Researcher: The target is a bacterial dinitrogenase iron-molybdenum cofactor biosynthesis domain-containing protein.

Target sequence: MLLSNPPEIQALRFGRIVIDNVVYNRDVIIFPDRVLSNWRRRDGHNLALEDLVEVLEGNPETIILGQGVFGRMKVSGDVREWITERGIELIVFRTEGARKAYNELREQRRVIAALHLSC

Starting minibinder: SIEKDLSKALENPGDVKKLVKFVKKLGKAGEDADATFLAFVQNAGGDEKLFNKYKKEFVKLALKGQKNPKYFKELEKLLKKAYKDIKKSQ

Backbone model:
Amino acid sequence: MLLSNPPEIQALRFGRIVIDNVVYNRDVIIFPDRVLSNWRRRDGHNLALEDLVEVLEGNPETIILGQGVFGRMKVSGDVREWITERGIELIVFRTEGARKAYNELREQRRVIAALHLSC
Amino acid sequence: SIEKDLSKALENPGDVKKLVKFVKKLGKAGEDADATFLAFVQNAGGDEKLFNKYKKEFVKLALKGQKNPKYFKELEKLLKKAYKDIKKSQ
Repeated sequence: MLLSNPPEIQALRFGRIVIDNVVYNRDVIIFPDRVLSNWRRRDGHNLALEDLVEVLEGNPETIILGQGVFGRMKVSGDVREWITERGIELIVFRTEGARKAYNELREQRRVIAALHLSC
Repeated sequence: SIEKDLSKALENPGDVKKLVKFVKKLGKAGEDADATFLAFVQNAGGDEKLFNKYKKEFVKLALKGQKNPKYFKELEKLLKKAYKDIKKSQ
């Protein structure tokens, strides 16, 4: 049962996101019940499965990936296939599009969003 | 870095010359011009309606400016106009 108050993204600016009245200036992962700040990837330009361990352990129905303002965080075909072969819906956008998708879906299914906030 | 350059250009969105300078460095990537203008509107406090109002002209001038620098002066004027509209809506 989702007793719901999944976090809501209230504002997005270059390198900054406001979620439930809290300002974050580093990359984030948004879970149905919390926000993890200071998300880092081993290679900032190439997302790997190892960067998604906390996301996958959260048992999402849908993963939303925000690639940054210019889409510089790339998600390879191999990563996409690994996720979708396991029945997980994967949505990948530049982060403004990811924000819109997250706010639309956050109350409809178990969503985890990993968002790169700068380039 | 491109991240630091954009961050500095967006610190004072009313000082549009810094954003024009950033756009000159960005080059011919039209998709990045779109994203640059979105970042400007968001940092200036504007909304999606303001973004959509000026987006096509911004992208056009940003790309034309790469070939003919006179269009960067027009881009500067467009940004000043957009900024005034954003402030007026507040």

Modeller: Every structure and outcome here is a computed prediction, not a lab measurement.

Researcher: Do E3M and D32H together raise, lower or preserve binding?

Modeller: They lower predicted binding sharply. In the binder's first helix, Glu3 touches target Phe14 and hydrogen-bonds to Ser118, whereas methionine only rests against Cys119. In its third helix, His32 still meets target Phe70 but lacks Asp32's salt bridges to Arg72 and Arg94. Either polar loss could matter.

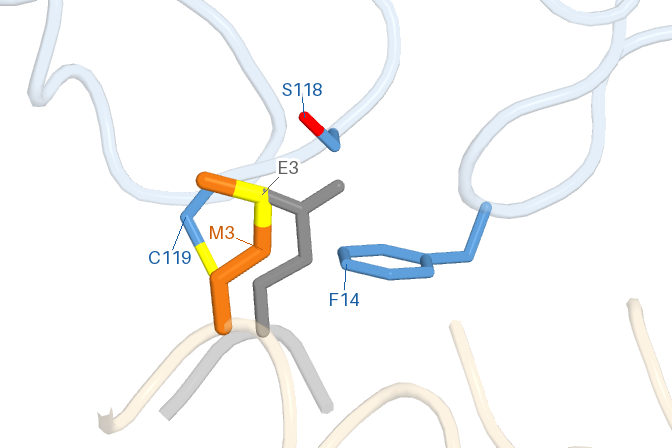
E3M beside target Phe14, Ser118 and Cys119, with the old side chain gray, the new one orange and target residues blue. The close-ups each come from a single predicted structure, whose polar contacts are dashed; the discussion ignores those that don't recur across predictions.

Researcher: Do Q42H and N43Q bring about stronger binding than the starting design's?

Modeller: No, predicted binding weakens greatly, and no reliable pose emerges. In the third helix, Gln42 hydrogen-bonds to target Glu96, while Asn43 touches Arg13 and bonds to Phe14's backbone. Such bonds depend on reach and angle, which a ring or longer amide may upset.

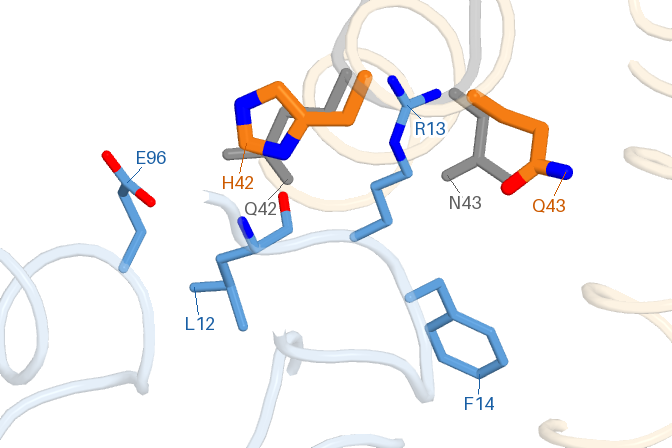
Q42H and N43Q with target Leu12, Arg13, Phe14 and Glu96.

Researcher: Is binding worse or better with T36I and E48G?

Modeller: Worse, by prediction. Binder Ile36 sits against target Phe70, which threonine only grazes, but Gly48 gives up the fourth helix's salt bridge to target Lys100. That loss, or glycine's tendency to loosen helices, may outweigh the added packing.

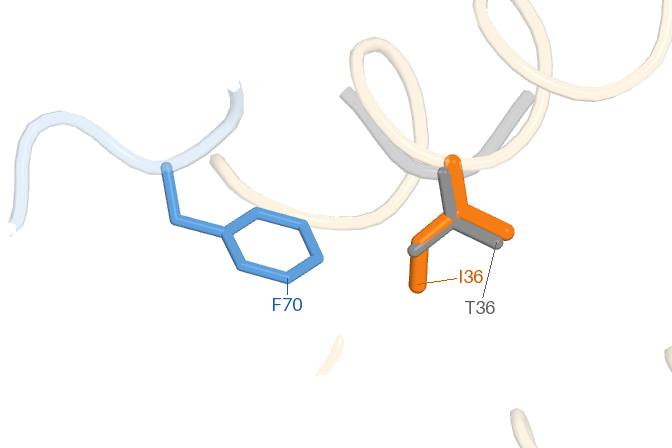
T36I with target Phe70.

Researcher: Is the variant with L26Y, E31D and D34E a stronger binder?

Modeller: Yes, it is predicted to be stronger, and becomes the current lead. Binder positions 26 and 34 have no lasting target contact before or after. Asp31 keeps Glu31's backbone hydrogen bond to target Arg94, but not its packing or salt bridge. Target Arg72 gains contact with binder Ile2 and loses its bridge to Asp32. These contacts don't explain the improvement.

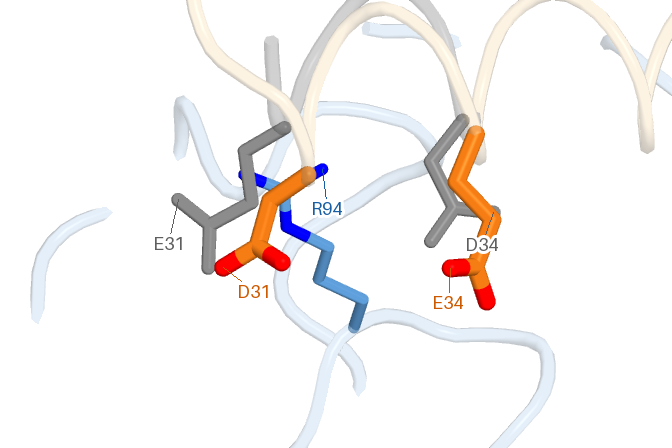
E31D and D34E with target Arg94.

Researcher: Would you expect I2G, E3K and A35I to help this lead engage the target?

Modeller: No, they should hinder it severely, and the binder cannot be placed with confidence. Glycine removes the Ile2 side chain that lies against target Phe70, Arg72 and Cys119, and lysine reverses the charge beside Ser118. Binder Ala35 nestles against target Val69 and Phe70, where isoleucine may not fit.

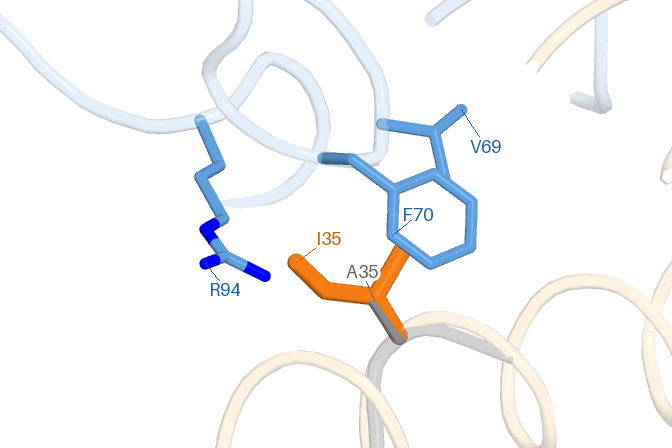
A35I overlaid on the earlier design's pose, with target Val69, Phe70 and Arg94.

Researcher: What do L10F, D31I and A39V do to binding?

Modeller: They lower it greatly in the prediction. Binder Phe10 loses leucine's contact with target Phe14, which Val39 now touches. Ile31 leans on target Arg94 without Asp31's backbone bond. Binder Glu3 also loses Phe14 and Ser118, and Asp32 loses Phe70, so added bulk may disturb the wider fit.

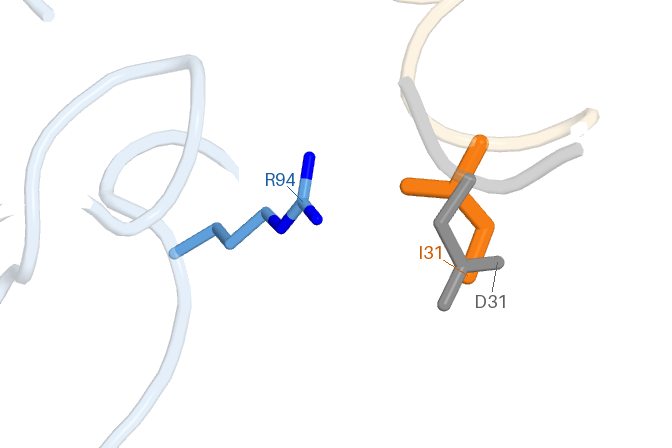
D31I with target Arg94.

Researcher: Do I2L, L6Q and N43R give stronger binding than the current lead's?

Modeller: No, modelled binding weakens drastically, with no dependable pose. Leucine changes the branching where binder Ile2 meets target Phe70, Arg72 and Cys119. Glutamine puts a polar group where Leu6 touches target Phe14 and Phe70. Arg43 replaces an asparagine that only brushes target Arg13, risking repulsion. Any could contribute.

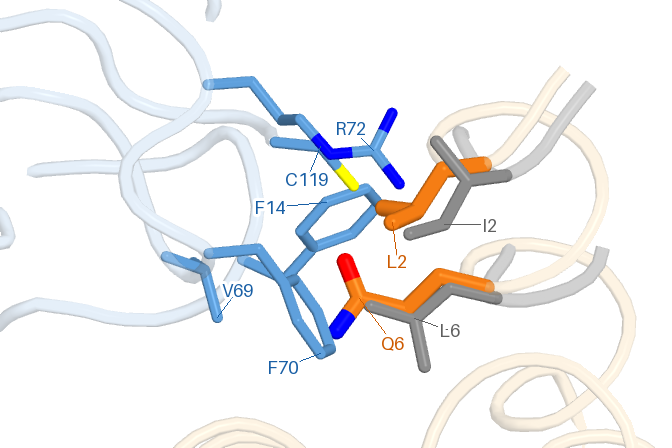
I2L and L6Q overlaid on the earlier design's pose, with target Phe14, Val69, Phe70, Arg72 and Cys119.

Researcher: Is binding worse or better with E3D and D32E?

Modeller: Better, by prediction, making this the current lead. Binder Asp3 gives up target Phe14 but keeps the Ser118 hydrogen bond, and now both touches Cys119 and bonds to its backbone. Glu32 stays against target Phe70 without Asp32's salt bridge to Arg94. The shorter acid at position 3 may suit this loop, though neither mutation appears alone.

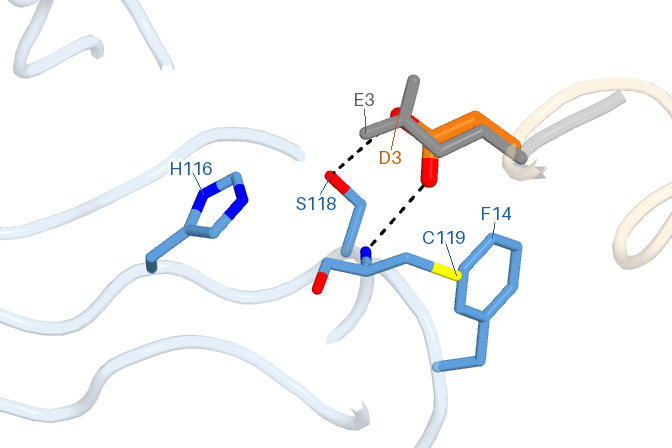
E3D with target Phe14, His116, Ser118 and Cys119.

Researcher: Is the D3E, L6G variant a stronger binder?

Modeller: No, it is predicted to be far weaker, and its pose is uncertain. Lengthening binder Asp3 may spoil its bonds to target Ser118 and Cys119, but earlier leads tolerate glutamate there. I therefore suspect Gly6 more, since it removes leucine's contact with target Phe14 and may destabilize the first helix.

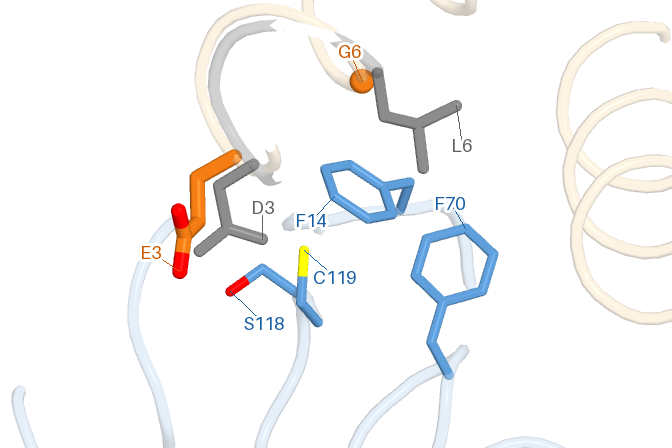
D3E and L6G with target Phe14, Phe70, Ser118 and Cys119.

Researcher: Would you expect F22M, Y26F and E32K to help?

Modeller: No, they should hinder engagement badly. In the second helix, Met22 loses phenylalanine's contact with target Phe70. Tyr26 skims Phe70 and Arg72, and Phe26 skims only Phe70. Binder Lys32 still touches that ring, as Leu6 now does, but brings positive charge near target Arg94. Lost aromatic packing and repulsion are both plausible causes.

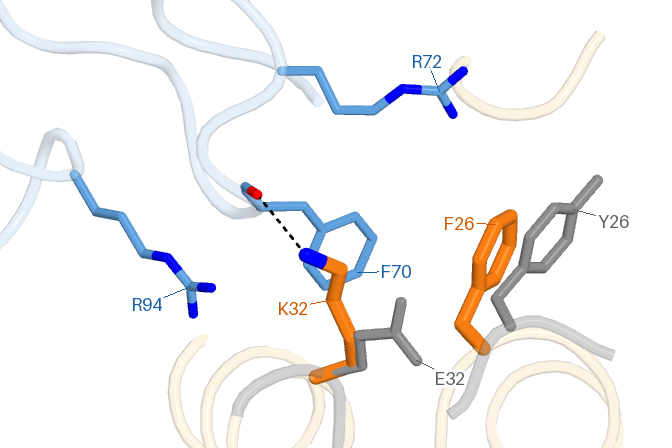
E32K and Y26F with target Phe70, Arg72 and Arg94.

Researcher: Do Q42I and N43Q raise, lower or preserve binding?

Modeller: They lower predicted binding steeply, leaving no trustworthy pose. In the current lead, Gln42 touches target Arg13 and hydrogen-bonds to Glu96, while Asn43 makes a backbone hydrogen bond with Arg13. Isoleucine's side chain cannot bond to Glu96, and the longer Gln43 may fit poorly.

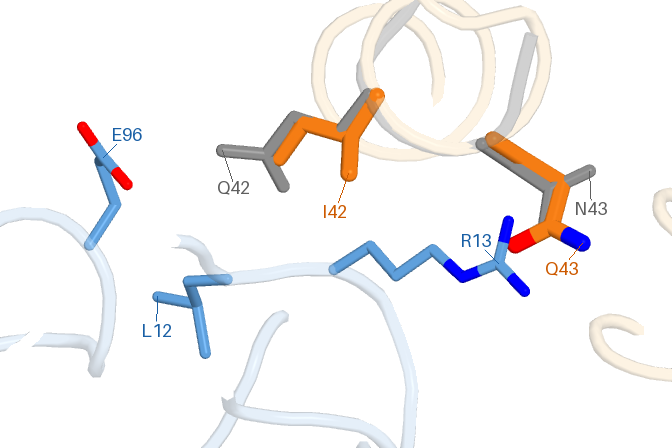
Q42I and N43Q overlaid on the earlier design's pose, with target Leu12, Arg13 and Glu96.

Researcher: Does combining D31N, E32K and N43D strengthen binding?

Modeller: No, computed binding weakens greatly, and the placement is unreliable. In this lead, Asp31 has packing and a salt bridge with target Arg94 as well as its backbone bond. Neutralizing it and reversing Glu32's charge beside target Phe70 probably suits this arginine-bearing patch poorly. Asp43 also adds charge where binder Asn43 meets target Arg13.

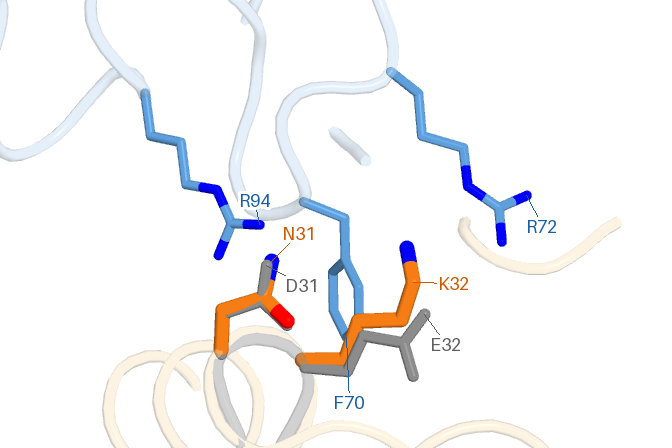
D31N and E32K overlaid on the earlier design's pose, with target Phe70, Arg72 and Arg94.

Researcher: Is binding worse or better with Y26F and L38Y?

Modeller: Much worse, by prediction. Binder Tyr38 keeps leucine's packing against target Glu96 and adds a hydrogen bond to it, while Phe26 loses tyrosine's faint contacts with target Phe70 and Arg72. That hardly explains so large a drop, but it shows that an extra hydrogen bond guarantees nothing.

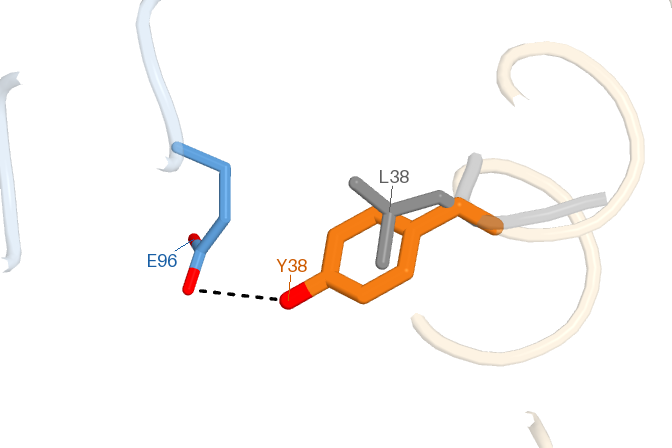
L38Y with target Glu96.

Researcher: Is the E32Q, Q42R variant a stronger binder?

Modeller: No, it is expected to be much weaker, and no convincing pose is found. Binder Gln32 removes the negative charge beside target Phe70. Arg42 could in principle pair with Gln42's partner, target Glu96, but it is longer and may repel Arg13, which the glutamine touches.

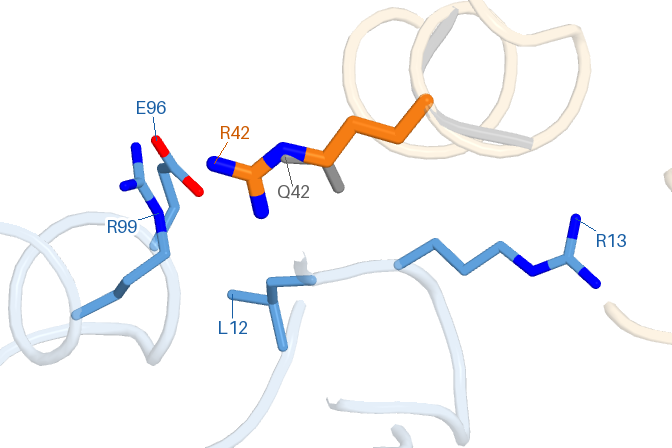
Q42R overlaid on the earlier design's pose, with target Leu12, Arg13, Glu96 and Arg99.

Researcher: Would you expect D3R and E48A to help?

Modeller: No, they should be a major hindrance. Binder Arg3 lies against target Phe14 and Ser118 without aspartate's hydrogen bonds, and Ala48 cannot bridge to target Lys100. Binder Leu6 picks up Phe70, but Ile2 loses Arg72 and Leu38 loses Glu96. Removing both acids probably weakens two separate anchors.

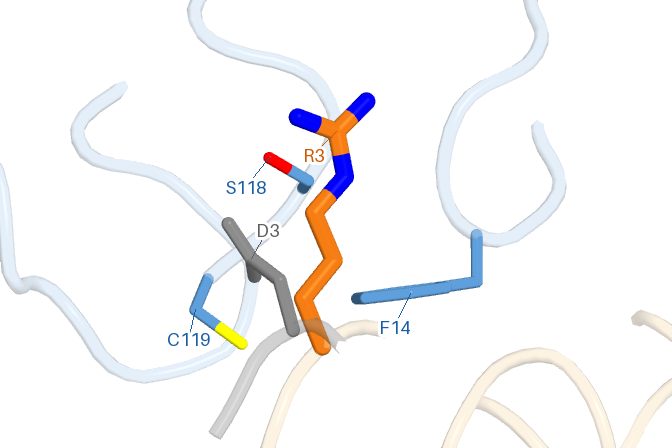
D3R with target Phe14, Ser118 and Cys119.

Researcher: What do L38Y, Q42R and N43Q do to binding?

Modeller: They lower predicted binding greatly, and the binder shifts position. Its Tyr38 only grazes target Phe14, where leucine rests on Glu96. Arg42 and Gln43 hold no stable contact, giving up the bonds to target Glu96 and Arg13. This stretch of the third helix seems to help set the orientation.

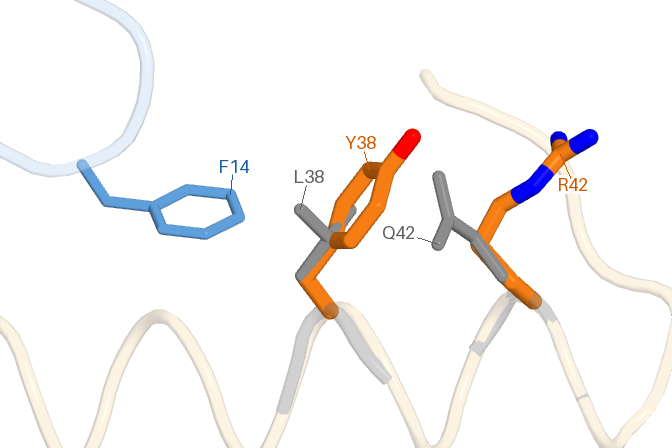
Q42R and L38Y near target Phe14, with the old binder overlaid on the new pose.

Researcher: Do E32W, Q42H and E48D produce stronger binding than the current lead's?

Modeller: No, modelled binding falls a long way. Binder Trp32 adds target Arg72 to its Phe70 contact and Leu6 gains Phe70, but Ile2 loses Arg72 and Asp3 loses its Ser118 bond. His42 makes a backbone bond with target Arg13 yet only touches Glu96, without glutamine's hydrogen bond. Asp48 loses the bridge to target Lys100 and sits near negative Glu96, so reach may matter as well as charge.

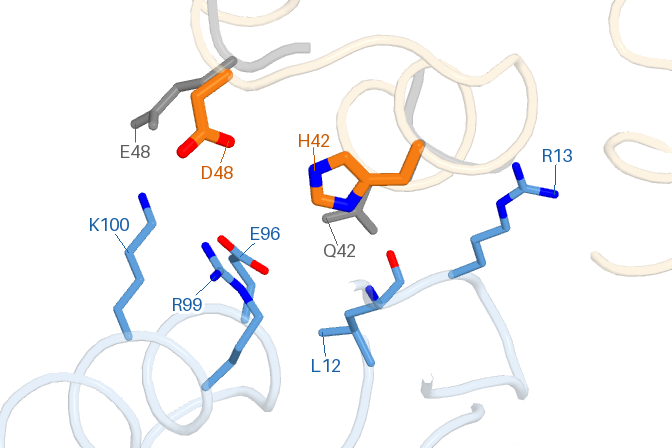
Q42H and E48D with target Leu12, Arg13, Glu96, Arg99 and Lys100.

Researcher: Is binding worse or better with S7T, E32I and A35V?

Modeller: Far worse in the prediction, with no credible pose. Binder Ser7 has only a glancing contact with target Phe14. Ile32 removes the acid beside target Phe70, and Val35 enlarges the alanine against Val69 and Phe70. All three newcomers branch near the backbone, which may crowd the interface or strain the helices.

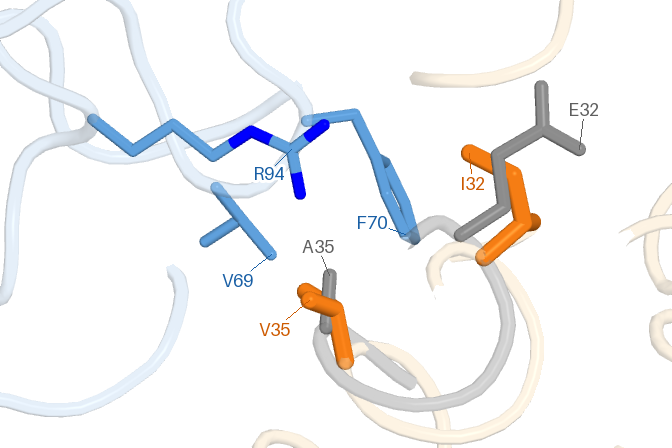
A35V and E32I overlaid on the earlier design's pose, with target Val69, Phe70 and Arg94.

Researcher: Which design is best overall?

Modeller: The one carrying L26Y, E31D and D34E plus E3D and D32E. It has a confidently modelled interface and is predicted to bind far better than the start.

Final sequence: SIDKDLSKALENPGDVKKLVKFVKKYGKAGDEAEATFLAFVQNAGGDEKLFNKYKKEFVKLALKGQKNPKYFKELEKLLKKAYKDIKKSQ

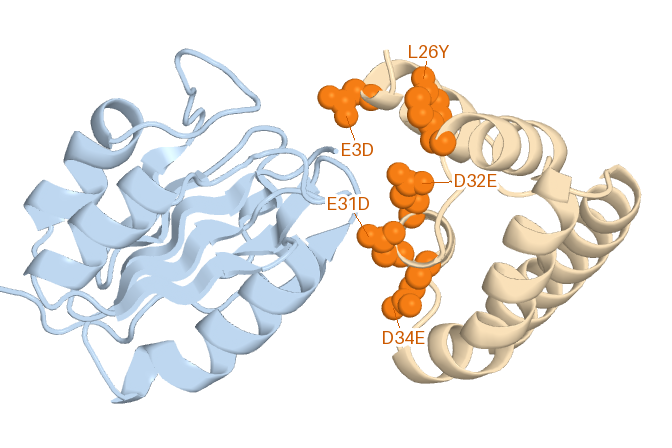
The final complex, with the target pale blue, the binder pale orange and side chains that differ from the start as orange spheres.

Researcher: What does this target want from a binder?

Modeller: The predictions favor hydrophobic cover for the target's loop residues: binder Leu6 and Leu10 on Phe14, Ile2 and Phe22 on Phe70, and a small Ala35 against Val69 and Phe70.

Around that, they favor acids: binder Asp3 at target Ser118 and Cys119, Asp31 at Arg94, Glu32 beside Phe70, and Glu48 reaching Lys100. Binder Leu38 and Gln42 meet target Glu96, and Gln42 and Asn43 meet Arg13.

They disfavor losing those acids, especially to positive residues at binder positions 3 and 32, as well as glycine at contact sites, extra bulk at 35 or 38, and replacing Gln42 or Asn43. Since the mutations always come in groups, each preference is an inference.